# Shaping a minibinder for an Elizabethkingia oxidoreductase

The target is an NAD(P)H-dependent oxidoreductase from Elizabethkingia, or possibly one domain of it. Its binding site combines a β-strand available for pairing with neighbouring helices and loops.

Target sequence: MLRHKNIVFQFPFYWYTMPAILKHWFDLVLEYGFAYGSTGDKLRGKNFIPSFTVGSAENEYKTLGEHHFRIPEFCKNLERTAYYTQMNYIEPFYFHGTSLNAGYTEDEVKNKAKDQAGKLAELLKTLE

Starting minibinder, 63 residues: LKVIILASFGNGKFDRVVPPESLEQALKKLEKFIYINYKAENGIEVEDIDDDDDIEEVFEELQ

This is the structural model for those sequences.
């Protein structure tokens, strides 16, 4: 990781956050003297790039939708973590509709995945 | 290329970390992880599972 300037975190958005195994990575890697604290500048200047998928449709993540809040409001912990570890928080990449209940076809989801990968490619090219 | 992708699946059985050799390869693996997780999440059988992932190598790189 020290050799990589850009860190992309790819995950499905479960229970308003990342899956437990990715959280376990954060708990192991973001340690005193490495990621924070008096000598904890080893992540400084790296790009923190969340990339995730959301099962339900976008309109369910609004005041009148099932989840009540917009996706960025659930990302506050990610942004604060990036800030505390001196990384550059990048606006998250995400798309809705990976649950069959959202009503998208498999081909539509494949196209959304391609679109997200394409957007990430464009960002990463500009960060070099 | 100065990119690493840390991919996680919702079921905990398939955690993928992709130390890419090129940007194109990294993004194809990301697209594949999204698709595999979508299939598993919805109970759709995945016919072609890529088994070249190495979670242990990722932990070593990050320590």
């Amino acid at each position: 990781m020290l050799r990589h300037k850009n860190i992309v975190f790819q995950f499905p958005f479960y229970w308003y956050t990342m899956p437990a195994i990715l959280k376990h990575w954060f708990d192991l890697v973001l340690e005193y003297g490495f990621a924070y604290g008096s000598t904890g500048d080893k992540l400084r200047g790296k790009n923190f790039i969340p990339s995730f998928t959301v099962g339900s449709a976008e309109n369910e993540y609004k005041t009148l939708g099932e989840h009540h809040f917009r996706i960025p409001e659930f990302c506050k912990n990610l942004e604060r973590t990036a800030y505390y570890t001196q990384m550059n928080y990048i606006e998250p990449f995400y798309f809705h509709g990976t649950s069959l209940n959202a009503g998208y076809t498999e081909d539509e989801v494949k196209n959304k995945a391609k679109d997200q990968a394409g957007k990430l490619a464009e960002l990463l090219k500009t960060l070099e | 290329l100065k990119v690493i992708i840390l991919a996680s699946f919702g079921n905990g059985k398939f955690d993928r970390v992709v130390p890419p050799e090129s940007l194109e390869q990294a993004l194809k693996k990301l697209e594949k992880f999204i698709y595999i997780n979508y299939k598993a999440e919805n109970g759709i059988e995945v016919e072609d599972i890529d088994d070249d992932d190495d979670i242990e190598e990722v932990f070593e790189e990050l320590q």

The binder's first strand pairs with target N6, V8 and Q10, while its first helix lies along the target helix spanning E106 to K125. All structures here, and all verdicts on whether binding rises, falls or holds, are computed rather than measured.

## The helix and the paired strand

Trial 1. Does the binder gain or lose affinity with L27T and L62Q?

Prediction: Neither; affinity is about the same. In the binder's helix, the smaller T27 touches target A117 instead of L120 and A121. Near the binder's tail, Q62 gives up leucine's contact with target W25. These leucine contacts seem dispensable, but the starting design stays.

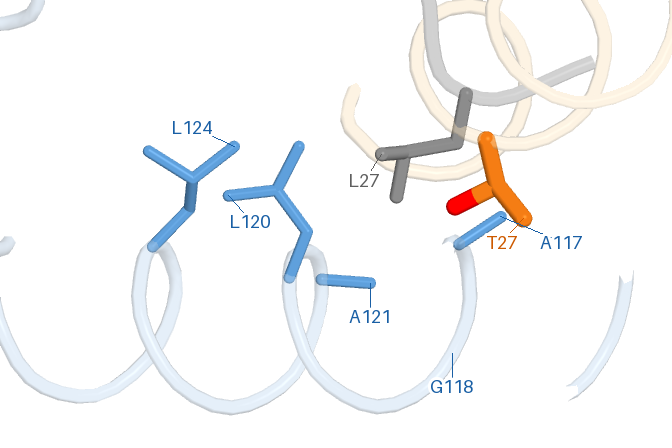
L27T near target A117, L120 and A121, with the old side chain gray, the new one orange and target residues blue. Only one of the repeated predictions is pictured each time, with dashes for its possible hydrogen bonds; the discussion ignores those that don't recur across predictions.

Trial 2. Would a variant with I4L and A7G be preferred over the starting design?

Prediction: No; neither binds better. Binder L4 keeps the backbone hydrogen bonds to target N6 and V8, while its side chain trades target I7 for M1. Binder position 7 only grazes target Q10 either way. Preserved pairing may explain the tie, and neither mutation is kept.

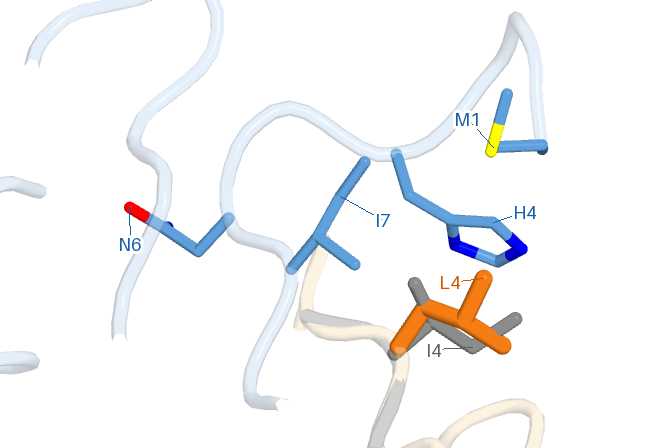
I4L beside target M1, H4, N6 and I7.

Trial 3. Might K39R, E41D and L62K make the design bind more poorly?

Prediction: No; binding should be similar. Both helix mutations conserve charge and role: R39 still forms a salt bridge with target E106, and D41 still hydrogen-bonds to target Y14. Binder position 62 again lets go of target W25. The starting design stands.

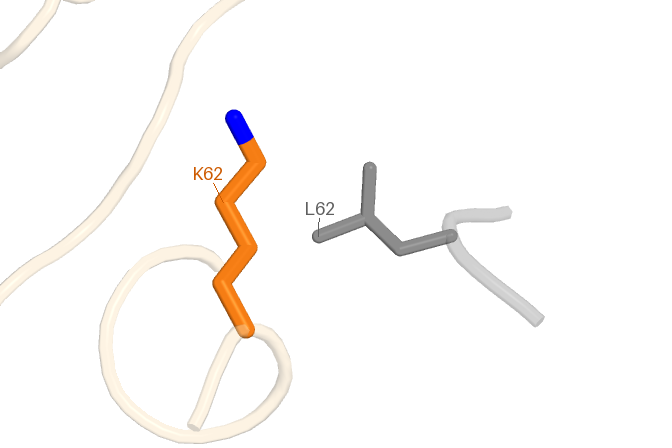
L62K, with the old binder laid onto the new pose and no target residue close enough to draw.

Trial 4. What do S8D, Y38F and K39R do to binding?

Prediction: Nothing notable; binding holds steady. In the binder's strand, D8 still touches target P19 but loses target L22 and the backbone bond to Q10. In the helix, F38 and R39 retain their predecessors' partners. A tie can hide offsetting effects, so it says little about each mutation. None is kept.

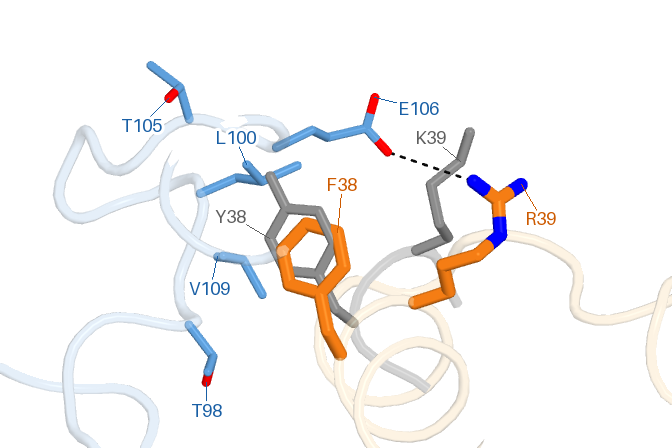
Y38F and K39R near target T98, L100, E106 and V109.

Trial 5. Do L23V and L27K hurt or help binding?

Prediction: They help. Binder V23 adds target A121 to its contacts with L124 and K125. Binder K27 leaves target L120 and lies over A117, G118 and A121. Lysine's long hydrocarbon stem may suit these small residues while its charge stays in water, though either mutation could be responsible. Both enter the best design so far.

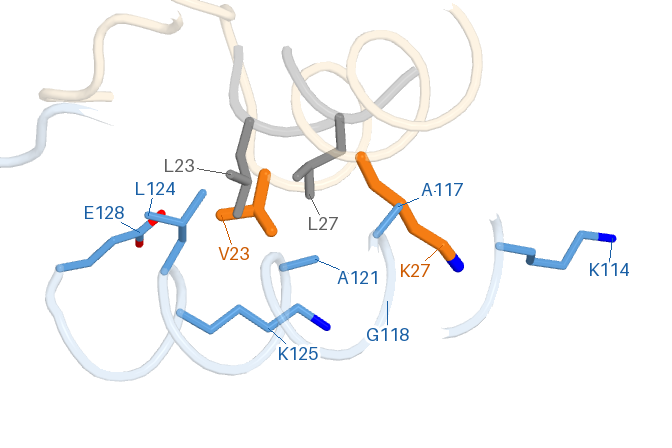
L23V and L27K along target A117, G118, A121, L124 and K125.

Trial 6. Relative to the best design so far, would I5V, L6P and E57K raise or lower binding?

Prediction: Lower it, most likely. No reliable bound arrangement emerges. Previously, binder I5 touched target V8, and binder L6 rested against target I7, F9 and W25 while pairing with V8 and Q10. Binder E57 had no lasting contact. Proline lacks the amide hydrogen that strand pairing needs, making it the chief suspect. All three are dropped.

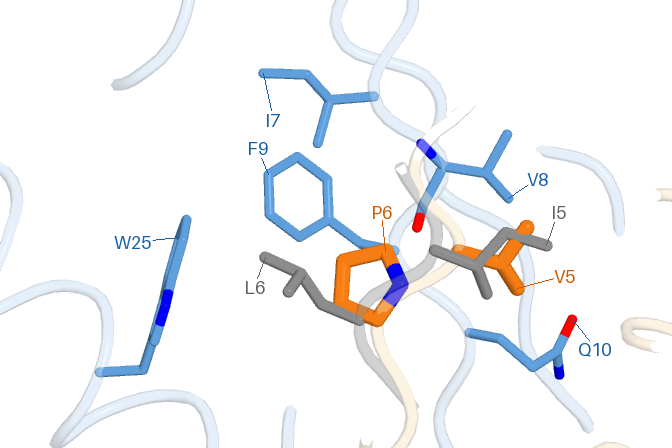
I5V and L6P with target I7, V8, F9, Q10 and W25.

Trial 7. Does the binder gain or lose affinity with L6I and S8D?

Prediction: It gains a great deal. Binder I6 keeps leucine's partners, and its β-branched shape generally favors strands. This time, binder D8 retains serine's contacts and adds a hydrogen bond to the backbone of target L22, plausibly capping the start of that helix. Binder G10 and N37 also gain hydrogen bonds to target Y14 and Q10, respectively. Since S8D was part of an earlier tie, any benefit from it may depend on context. Both mutations carry forward.

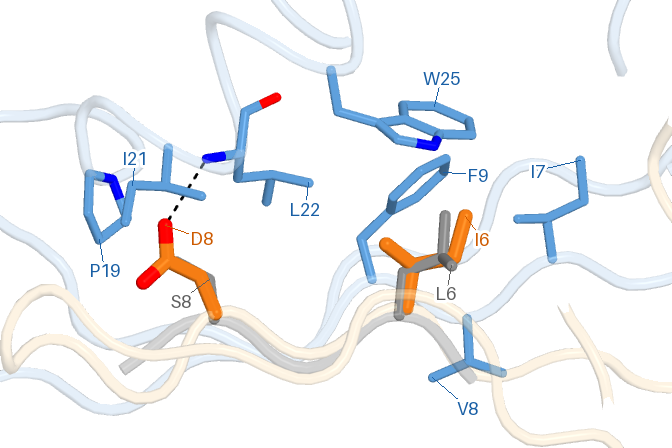
L6I and S8D among target I7, F9, P19, L22 and W25.

## The helix and the target's loops

Trial 8. Would a variant with V23M, Y38A and L62I be preferred over the best design so far?

Prediction: No, the existing design binds better. Binder A38 keeps target T98 and picks up T53, but no longer reaches E106 or V109. Binder M23 adds target L124, and binder position 62 shifts from target M1 to V29. Losing the aromatic ring is a plausible cause, and the set is discarded.

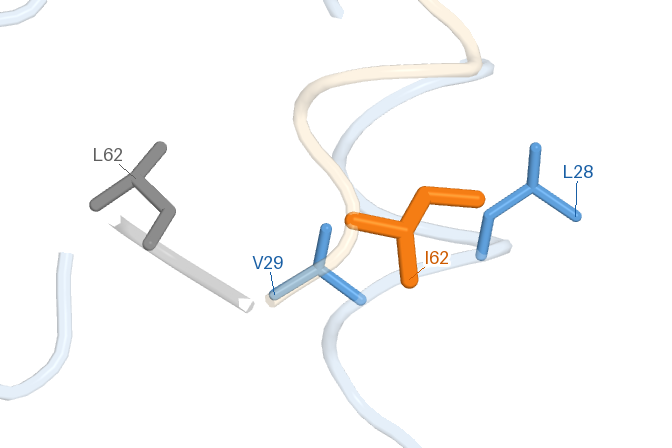
L62I near target L28 and V29, with the old binder laid onto the new pose.

Trial 9. Might A26G and N37L make the design bind more poorly?

Prediction: Yes, far poorer binding is expected. The binder cannot be placed with confidence. Its N37 had hydrogen-bonded to target Q10 beside F11 and P12, a bond leucine's side chain cannot make. Binder A26 only brushed target L124, but glycine may loosen the helix. Either could contribute, and neither is kept.

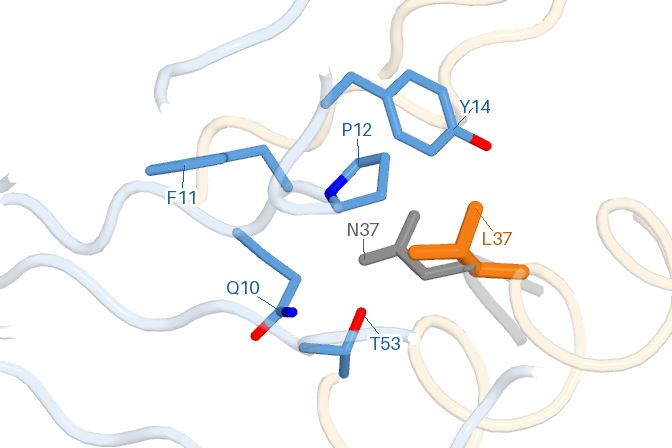
N37L with target Q10, F11, P12, Y14 and T53.

Trial 10. What do G10V, R16Y and K39N do to binding?

Prediction: They weaken it greatly. In a binder loop, V10 presses against target P12, Y14 and P19, but glycine's backbone hydrogen bond to Y14 disappears. That bond may need a conformation valine resists. Binder position 16 remains unengaged, and N39 loses a faint touch on target E106. The mutations are set aside.

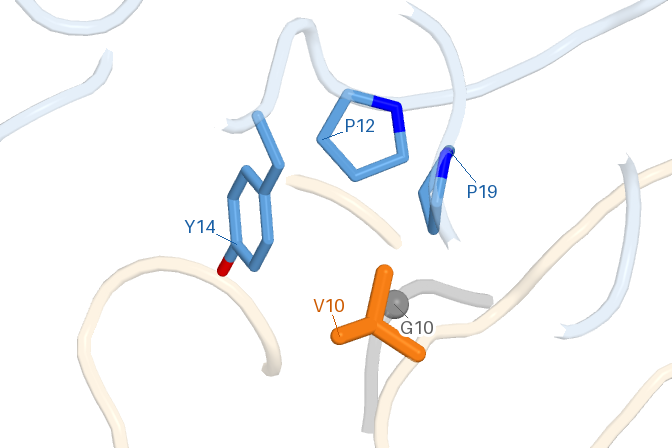
G10V beside target P12, Y14 and P19.

Trial 11. Do K27G and N42S hurt or help binding?

Prediction: They hurt. Binder G27 scarcely reaches target A117 and A121, which lysine covered, and may destabilize the helix. The shorter S42 still bonds to the backbone of target T98 but loses the bond to L100. With both sites losing contact, the blame cannot be divided. Neither mutation stays.

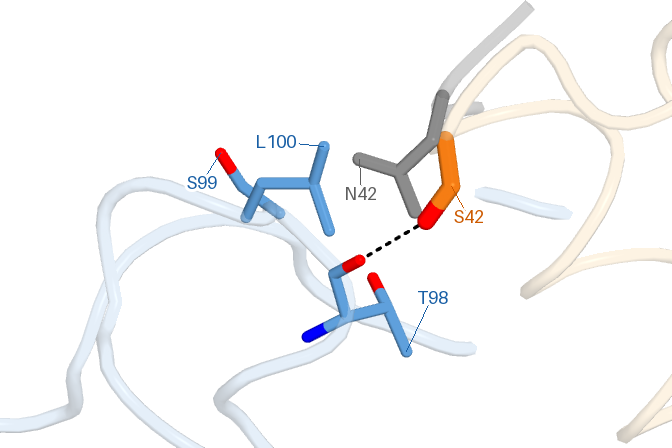
N42S beside target T98, S99 and L100.

Trial 12. Relative to the best design so far, would I5F and E41F raise or lower binding?

Prediction: Lower it, most likely. In the binder's strand, F5 gains packing against target V8 and L120. In its helix, F41 meets target Y14, G55 and S99 but forfeits glutamate's hydrogen bonds to T53 and T98. Extra bulk apparently does not repay those polar bonds, although F5 may also crowd the strand. Both are dropped.

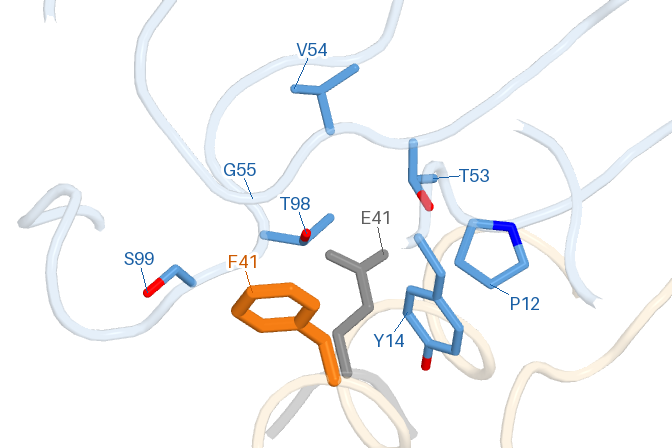
E41F among target Y14, T53, G55, T98 and S99.

Trial 13. Does the binder gain or lose affinity with Y38F alone?

Prediction: It gains affinity. Binder F38 keeps target T98, E106 and V109 and adds L100, while binder N37 gains a hydrogen bond to the backbone of target F11. Removing the hydroxyl probably suits this partly hydrophobic patch. Unlike in trial 4, the mutation is isolated, so it earns the credit in this background and is kept.

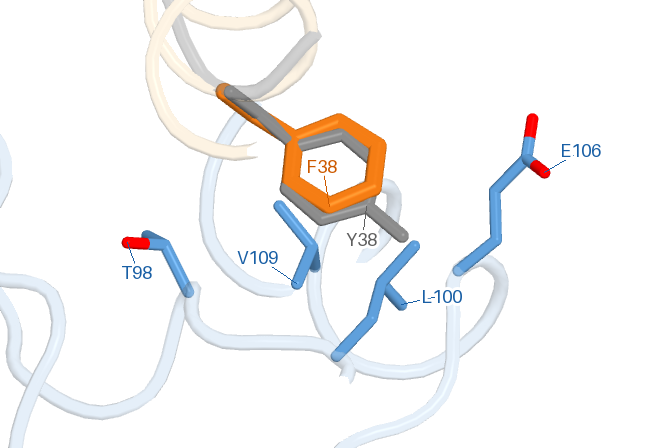
Y38F against target T98, L100, E106 and V109.

## The interface rim

Trial 14. Would a variant with F14D, K29Y and V58S be preferred over the best design so far?

Prediction: Yes, it binds better. Binder loop position 14 only skims target I21 before and after, and neither helix position 29 nor loop position 58 holds a lasting contact. Elsewhere, binder L30 gains target A117, and binder I34 loses target Q10. The contacts do not explain the improvement. All three carry forward.

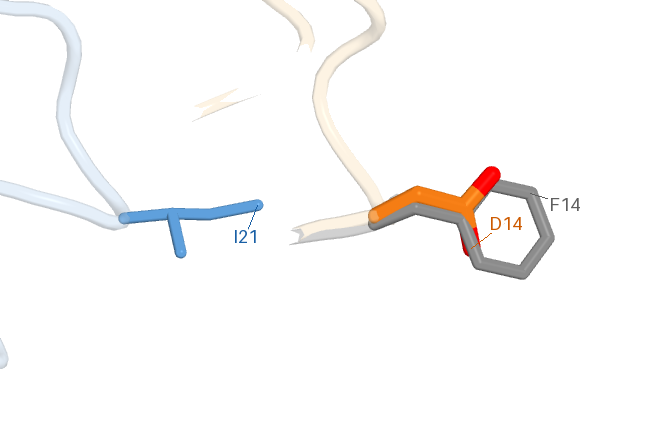
F14D near target I21.

## The helix's polar contacts

Trial 15. Might Y35I, N37Q and K39R make the design bind more poorly?

Prediction: Yes, poorer binding is expected. Binder I35 loses tyrosine's hydrogen bond to target E106. Binder R39 keeps its salt bridge but approaches the like charge of target K110. The longer Q37 adds a bond to target T53, yet binder G10 loses its bond to target Y14. None is adopted.

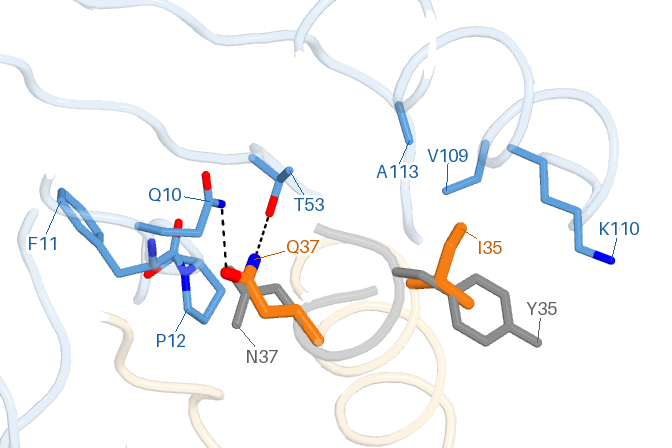
Y35I and N37Q near target Q10, F11, P12, T53 and K110.

Trial 16. What do N37Q and K39R do to binding when Y35 is left in place?

Prediction: They weaken it. Binder Q37 again reaches target T53, now without the bond to F11's backbone, and binder R39 hardly meets target E106. The bond from binder G10 to target Y14 is again missing. Because K39R appeared in two ties, glutamine's extra length is the likelier problem, though it is not isolated. Neither is kept.

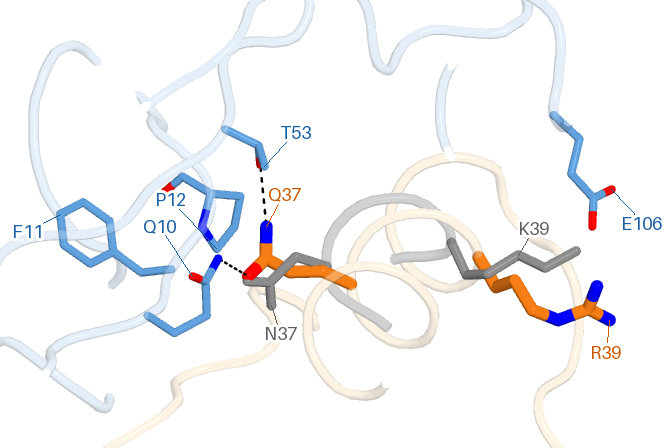
N37Q and K39R with target Q10, F11, P12, T53 and E106.

## The whole interface

The best design overall comes from trial 14 and carries L6I, S8D, F14D, L23V, L27K, K29Y, Y38F and V58S. It is predicted to bind far better than the start, with a confidently modelled interface.

Final sequence: LKVIIIADFGNGKDDRVVPPESVEQAKKYLEKFIYINFKAENGIEVEDIDDDDDIEESFEELQ

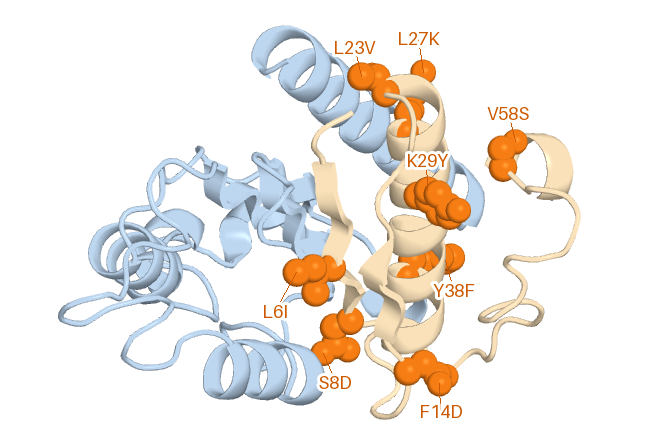
The final complex, with the target pale blue, the binder pale orange and side chains that differ from the start as orange spheres.

The predictions favor a binder strand that pairs with target N6, V8 and Q10, with aliphatic side chains at binder positions 4 and 6. The largest gain pairs binder I6 with D8, which in the final model bonds to the backbone of target I21 and L22. Binder G10 lends its own backbone to target Y14.

Along the binder's helix, they favor V23 with K27 over target A117 to K125, and phenylalanine at 38 against target L100 and V109. Binder L30 and I34 add hydrophobic packing, though neither is varied. Polar side chains of suitable reach complete the interface: binder N37 for target Q10 and F11, an acid at 41 near target Y14 and T98, binder N42 for the backbone of target T98 and L100, and binder Y35 and K39 for target E106.

Judging from combined mutations, the predictions disfavor proline in the paired strand, glycine in the helix, valine at binder position 10, loss of the ring at 38, and replacements that remove or shift the hydrogen bonds at 37 and 42 or put a hydrophobic ring at 41.